The target was a luciferase-like domain-containing protein.

Target sequence: MTGLHLAVEIDGAGAHPGPRPAGDPTPADAVGLEAALAAEAAGFAFVTLADSPLPPGAGTARVEAGGAARVGVGGAARVEAGGAVRVGVGGVEAGAGGAARVEAGVRAAYLARRTRRIGLAPTLHVTVTEPFHLATQLASLDHASLGRAAWVIGAENSAAALATVGDRPLDDAGLRREIADVVDVARALWDSWEDDAIIRDRAAGRFLDADRVHHVNFTGARFAVTGPLITPRPPQGQVVVIGADTLGVTDRLDVALVAASTVDETAERARQARADGARLVFAEVEVQLGTDRDAVTPWAPSGRLRHVGDADGFRALLDRLAGVVDGVRLHPAKLAVDLPRLAAALPGRPDTGPTLRDTLGLPRPANQFA

Starting minibinder: MKRKYVLRIISKETGEVVKTIDGPFDDDEDALEAMNEAYNASDDDDENYPFDDDYYPSLFEFDV

The predicted pose of the binder on its target:
């Protein structure tokens, strides 16, 4: 055991742009259930999820989010909300030319009832998701997973993506302010129910104490939110917040992600992230176990550590990182091939559970309204 | 556009709505008080008692 926490991104076919190693992907591949179960069995602390495109020609296939949709996430029907949970998320939409996507939040909700121990960390973008909805979706995921939810902060800022929600790119300062505001309001919303708001006082005839459920009355640069949250406080108190140190909000992160191409640079960035207030630091690592595949297609530039080689070499890299960071987020070149190889090559870290905070050694946050 | 609330109780185990408290309500505070009224009227010897620790409440907001 190297003493590192392990996480893995289960996005699409993997981090390498070369062709898929086996047949056409299925809708189940788009959700990533097989990958999540493999990571869980191998002792990974959490999986991270992005929006997962369906291949062209998959048609209008739907990825079922049924089980988790009843917790206020996912489903086929749209429900309008003004400070409440959206039920019936457009988890799969056909785009021009028949392309479709499964949204990261829908993927996580589907996995919550089909996994037992692994943390679930969808990437949700502050720029394209209404802040109340984002906070509600994550709280619902935490309830549905019994304390395994995390949030990877997305900061999508391309003109094309923002046009889908009728918005324009933010400048650097505006984006940082928006990220900070959304993190702050999400935490306020999660805290808007006190831990003891549900009292079950049979003699008094009171199930809950409404005085322990608060309006948050938050005003950010671009939005205002009254609250309260529509669910009780998440089981973890607050959902684990994960993001890149480059977002400029490191003081708000439970887990900082560092993309640096050498171990020495990773060490320098990790020291800085901790000094800036991150509780844990994870190094980003791209990995291909073996050289028996596609030697022609180059990797895309990423600024991450990269290993292409055997398991002994990869374990040696992790041994060097163990004195520098608290964990690694792995980006397998091809999930279907490299994740099973990683599971076989790496001993899992014993999980302290039952929540993701427990596994990561993170304290339960104090409630700002208590 | 008017916003209404309905209050639901959700199983921690299954994620399914197991009870809907009478609504719609005009604001969230009325919905929370109705939860207390439903609790006070409930029979705790029901097989799947929806007010025990296996369940949690959730407000659902919708437009009318």
């Amino acid at each position: 055991m190297t003493g590192l926490h392990l996480a893995v991104e289960i996005d699409g076919a993997g981090a390498h742009p070369g062709p898929r190693p086996a047949g056409d992907p299925t809708p189940a591949d788009a959700v990533g259930l097989e990958a999540a179960l493999a990571a869980e069995a191998a002792g990974f602390a959490f999986v991270t999820l992005a929006d997962s495109p369906l291949p062209p020609g998959a048609g209008t296939a739907r990825v079922e989010a049924g089980g988790a949709a009843r917790v206020g996430v996912g489903g086929a029907a749209r429900v309008e909300a003004g400070g409440a949970v959206r039920v019936g998320v457009g988890g799969v939409e056909a785009g021009a030319g028949g392309a479709a996507r499964v949204e990261a939040g829908v993927r996580a909700a589907y996995l919550a009832r089909r996994t037992r121990r692994i943390g679930l960390a969808p990437t949700l973008h502050v720029t394209v998701t209404e802040p109340f909805h984002l906070a509600t979706q994550l709280a619902s995921l935490d309830h549905a997973s019994l304390g395994r939810a995390a949030w990877v902060i997305g900061a999508e800022n391309s003109a094309a993506a923002l046009a889908t929600v009728g918005d324009r790119p933010l400048d650097d300062a505006g984006l940082r302010r928006e990220i900070a505001d959304v993190v702050d309001v999400a935490r306020a919303l999660w805290d808007s129910w006190e831990d003891d708001a549900i009292i079950r006082d049979r003699a008094a005839g009171r199930f809950l104490d409404a005085d322990r459920v608060h309006h948050v009355n938050f005003t950010g640069a671009r939005f205002a939110v009254t609250g309260p949250l529509i669910t009780p406080r998440p089981p973890q108190g607050q959902v684990v917040v994960i993001g890149a140190d480059t977002l400029g909000v490191t003081d708000r992160l439970d887990v900082a992600l560092v993309a640096a191409s050498t171990v020495d640079e990773t060490a320098e960035r990790a020291r800085q992230a901790r000094a800036d207030g991150a509780r844990l630091v994870f190094a980003e690592v791209e990995v291909q176990l073996g050289t028996d595949r596609d030697a022609v297609t180059p990797w895309a530039p990423s600024g991450r550590l990269r290993h292409v080689g055997d398991a002994d070499g990869f374990r040696a890299l992790l041994d060097r990182l163990a004195g520098v960071v608290d964990g690694v987020r792995l980006h397998p070149a091809k999930l279907a091939v490299d994740l099973p190889r990683l599971a076989a090559a790496l001993p899992g870290r014993p999980d302290t559970g039952p929540t993701l905070r427990d596994t990561l050694g993170l304290p339960r946050p104090a409630n700002q309204f208590a | 556009m008017k916003r209404k609330y309905v209050l639901r109780i959700i199983s921690k185990e299954t994620g399914e709505v197991v009870k809907t408290i009478d609504g719609p309500f005009d604001d969230d505070e009325d919905a929370l008080e109705a939860m207390n009224e439903a609790y006070n009227a409930s029979d705790d010897d029901d097989e799947n008692y929806p007010f025990d620790d296996d369940y949690y409440p959730s407000l659902f907001e919708f437009d009318v």

Nothing was measured in the laboratory; every structure and effect on binding was predicted.

## Candidate 1

Phe51Met with Tyr55Phe gave looser predicted binding than the starting design. No reliable pose emerged. Binder loop residue Phe51 had rested against target Phe207 and hydrogen-bonded through its backbone to target Arg200, which Tyr55, in strand 3, only grazed. Losing Phe51 was therefore the likelier cause, although neither substitution was isolated.

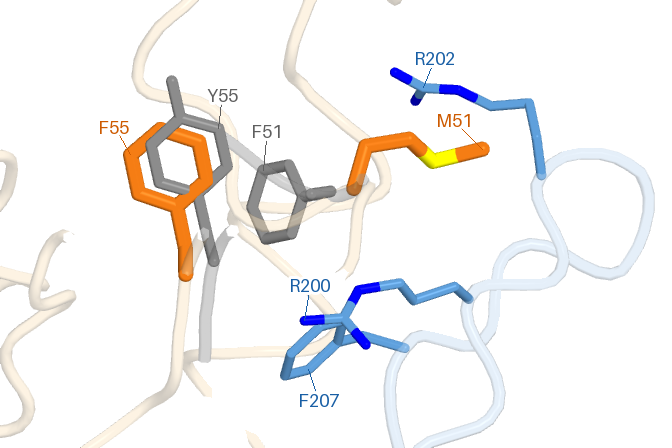
Phe51Met and Tyr55Phe near target Arg200, Arg202 and Phe207, with old side chains gray, new ones orange and target residues blue. Dashes in these pictures mark polar contacts in a single prediction; the discussion ignores those that don't recur across predictions.

## Candidate 2

Leu32Ile with Asp44Pro rendered the binder more potent in the prediction. In the helix, Ile32 kept leucine's contacts with target Leu208 and Val213 but exchanged Trp193 for Ala210. Loop position 44 still only brushed target Arg202. The pose shifted, and binder Asp53 lost its salt bridge to target Arg200. A better hydrophobic fit or a stiffer loop may have compensated. Both substitutions were carried forward.

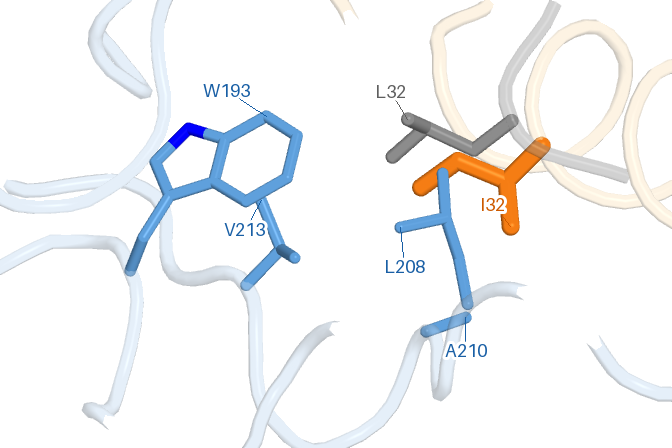
Leu32Ile beside target Trp193, Leu208, Ala210 and Val213.

## Candidate 3

The Ile9Tyr and Phe60His variant was predicted to bind far worse than the best design so far. It could not be placed with confidence. Ile9, in binder strand 1, had made no steady contact, and Phe60, in strand 3, had only skimmed target Arg78 and Ile230. These contacts explained little; a bulky tyrosine may have disturbed the binder's fold.

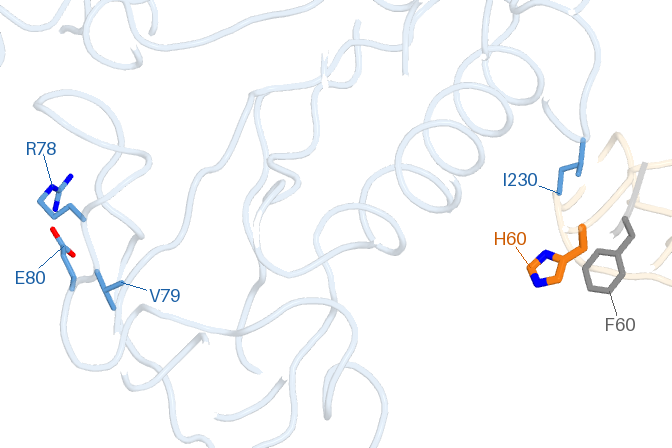
Phe60His near target Arg78, Val79, Glu80 and Ile230.

## Candidate 4

Asn36Gln loosened predicted binding. From the binder helix, Asn36 had lain against target Arg206 and hydrogen-bonded to the backbone of Phe207 and Leu208. Glutamine kept only the Phe207 bond. As the pose moved, binder Asp40's precursor, Asn40, gained a bond to target Gly205, but Asp28 lost its bond to target His215, and Ile32 left target Ala210 and Val213. The longer amide apparently fitted less well.

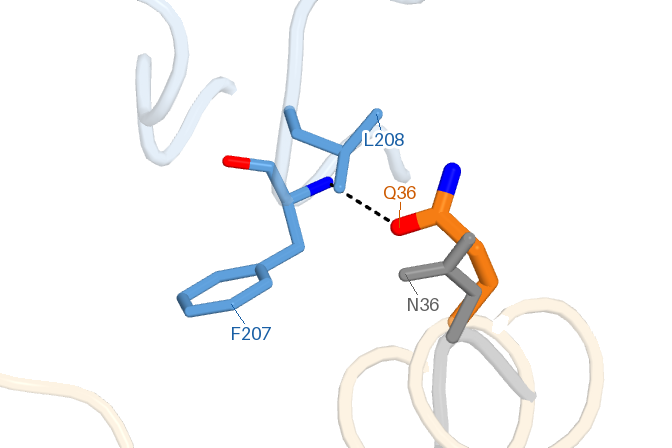
Asn36Gln with target Phe207 and Leu208, the old binder superimposed on the new pose.

## Candidate 5

Asn40Asp raised the binder's computed potency. Both side chains sat against target Gly205 from the helix, so although the pose shifted, no new contact explained the gain. A negative charge plausibly suited a target loop bearing Arg202 and Arg206. This became the best design so far.

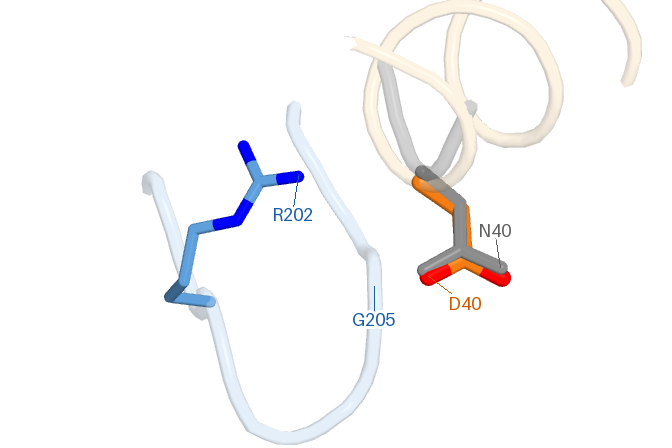
Asn40Asp near target Arg202 and Gly205.

## Candidate 6

The Thr14Tyr variant was expected to bind worse. This binder loop position held target Arg113 through a backbone hydrogen bond before and after. The ring added no contact and the pose moved, but the reason for the decline remained unclear.

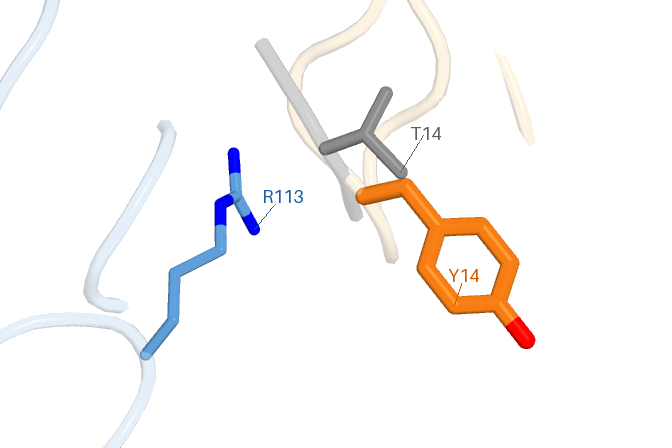
Thr14Tyr beside target Arg113.

## Candidate 7

Ile10Thr with Thr14Trp left predicted binding on par with the best design so far. Position 10, in strand 1, made no lasting contact either way. Trp14 leaned on target Arg113 in place of the backbone bond. In the shifted pose, target Leu208 and Pro228 changed binder partners, so gains and losses may have cancelled. Neither substitution was kept.

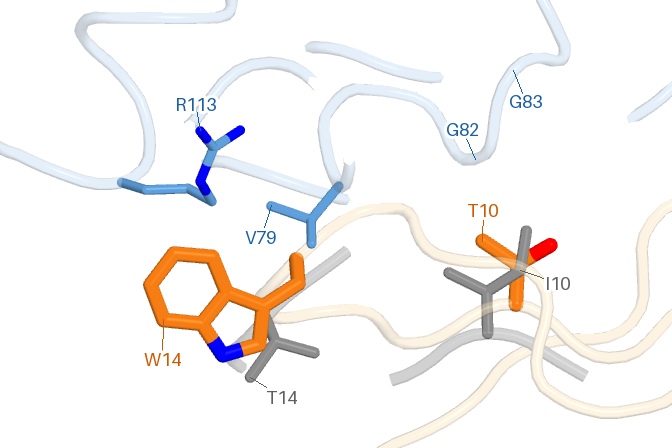
Thr14Trp and Ile10Thr near target Val79, Gly82, Gly83 and Arg113.

## Candidate 8

Asn36Gln with Tyr56Leu lowered the modelled potency. Here glutamine preserved asparagine's contacts. In strand 3, Tyr56 had covered target His143, Thr231 and Pro232, whereas the smaller leucine missed Thr231. Binder Lys12 also lost its backbone bond to target Arg113. Either substitution could have contributed.

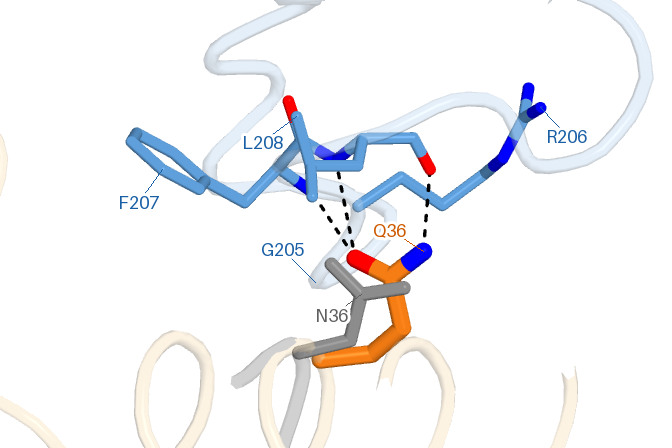
Asn36Gln beside target Gly205, Arg206, Phe207 and Leu208.

## Candidate 9

The Asp53Glu and Phe60Leu variant was predicted to bind about the same. In the binder loop, the longer glutamate formed a salt bridge with target Arg200, which aspartate had scarcely reached. Leu60 gave up the ring's contact with target Glu80 and only grazed Ile230. The effects possibly offset each other, and the pair was set aside.

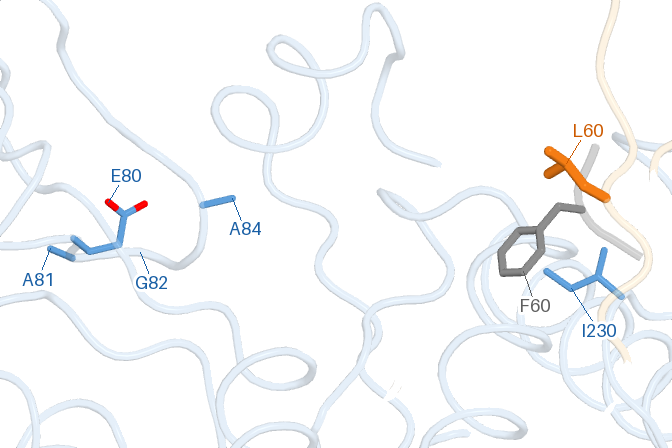
Phe60Leu near target Glu80, Ala81, Gly82, Ala84 and Ile230.

## Candidate 10

Glu29Asn with Phe51Ser made predicted binding far looser. Helix position 29 was peripheral before and after. Ser51, however, lost both the packing against target Phe207 and the backbone bond to target Arg200, and binder Tyr39 lost its own bond to that arginine. Together with candidate 1, this suggested that the aromatic ring anchored its loop.

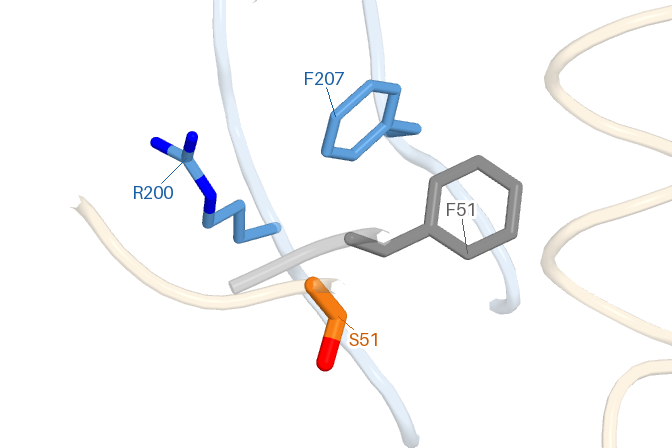
Phe51Ser with target Arg200 and Phe207.

## Candidate 11

Glu13Met rendered the binder neither more nor less potent in the prediction. The loop's hydrogen bond to target Arg113 survived a shift in pose. That bond came from the binder backbone, which probably explained the tolerance. Glu13 was retained.

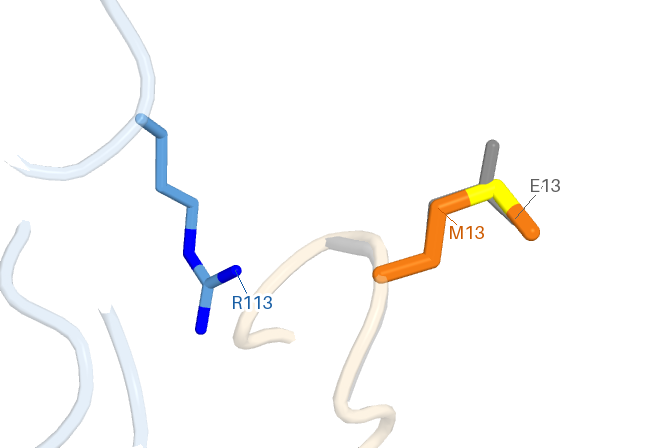
Glu13Met beside target Arg113, the old binder superimposed on the new pose.

## Candidate 12

The Pro57Leu and Leu59Arg variant was expected to bind far worse. No dependable pose was found. In binder strand 3, Pro57 had nestled among target Trp193, Ile198, Phe207 and Pro232, while Leu59 had touched Trp193 and paired backbones with target Ile230. Replacing the compact ring, bringing charge into this hydrophobic patch, or both probably disrupted the fit.

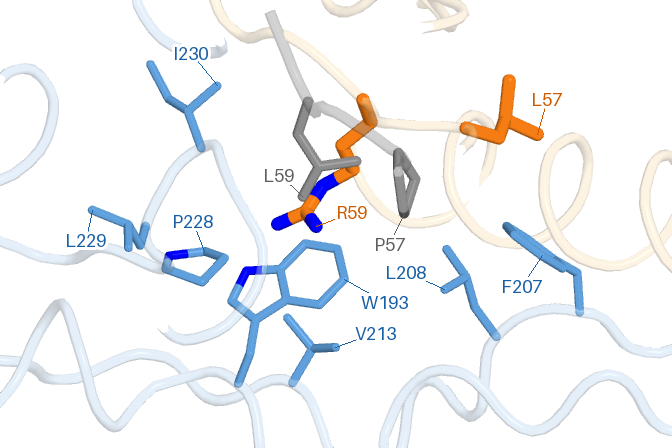
Pro57Leu and Leu59Arg superimposed on the earlier pose, with target Trp193, Phe207, Leu208, Val213, Pro228, Leu229 and Ile230.

## Candidate 13

Asn36Gln, now alone on the design containing Asp40, gave far looser predicted binding. Its local contacts persisted, but the pose shifted, and binder Lys12, Asp28 and Ile32 lost contacts with target Arg113, Pro228 and Ala210, respectively. The extra methylene seemed to be accommodated at a cost elsewhere.

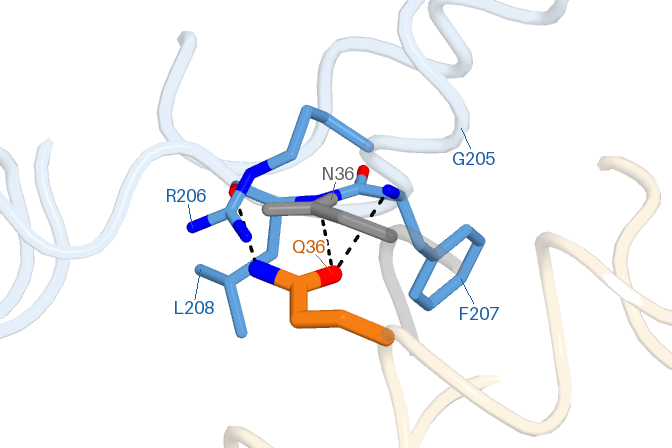
Asn36Gln among target Gly205, Arg206, Phe207 and Leu208.

## Candidate 14

Phe60Glu with Glu61Pro increased the computed potency. Glu60 lost the ring's contact with target Glu80, and binder Asp28 left target Pro228 as the pose moved. Yet where Glu61 had made no steady contact, Pro61 settled against target Phe132 and Ile230. Extending the hydrophobic contact of strand 3 may have helped, although neither substitution was tested alone. Both were kept.

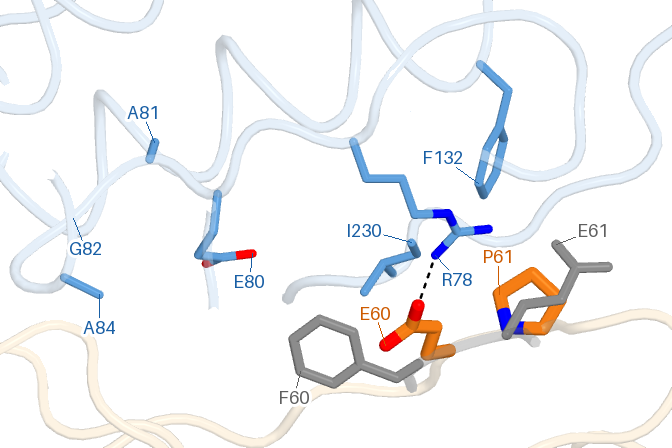
Phe60Glu and Glu61Pro near target Arg78, Glu80, Ala81, Gly82, Ala84, Phe132 and Ile230.

## What the predictions favored

Candidate 14 was best overall, with far better predicted binding than the start. It carried Leu32Ile, Asn40Asp, Asp44Pro, Phe60Glu and Glu61Pro.

Final sequence: MKRKYVLRIISKETGEVVKTIDGPFDDDEDAIEAMNEAYDASDPDDENYPFDDDYYPSLEPFDV

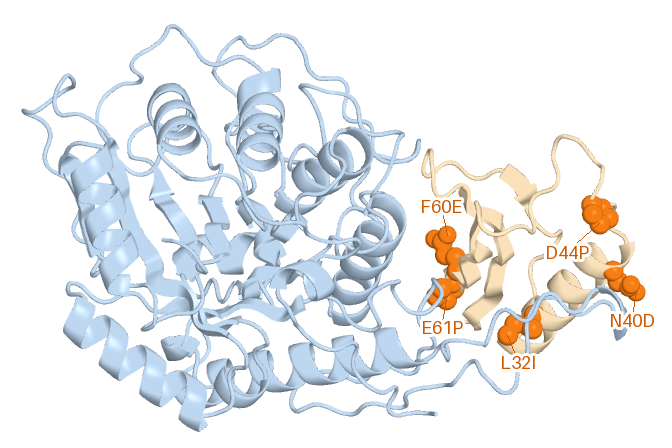
The final complex, with the target pale blue, the binder pale orange and side chains differing from the start as orange spheres.

The predictions favored nonpolar side chains over the target's hydrophobic surface: an aromatic ring at binder position 51 against target Phe207, Pro57 and Leu59 against target Trp193, Ile32 against target Leu208 and Val213, and Pro61 against target Phe132 and Ile230, with binder Tyr56 alongside. These preferences all came from paired substitutions.

Along the target loop from Arg200 to Leu208, they favored a short amide at binder position 36 and aspartate at 40. Binder Tyr39 contacted this loop extensively but was never varied. The changes to avoid were glutamine at 36, tyrosine at 14 and, less certainly, a nonaromatic residue at 51, added bulk at 9, and bulk or charge at 57 and 59.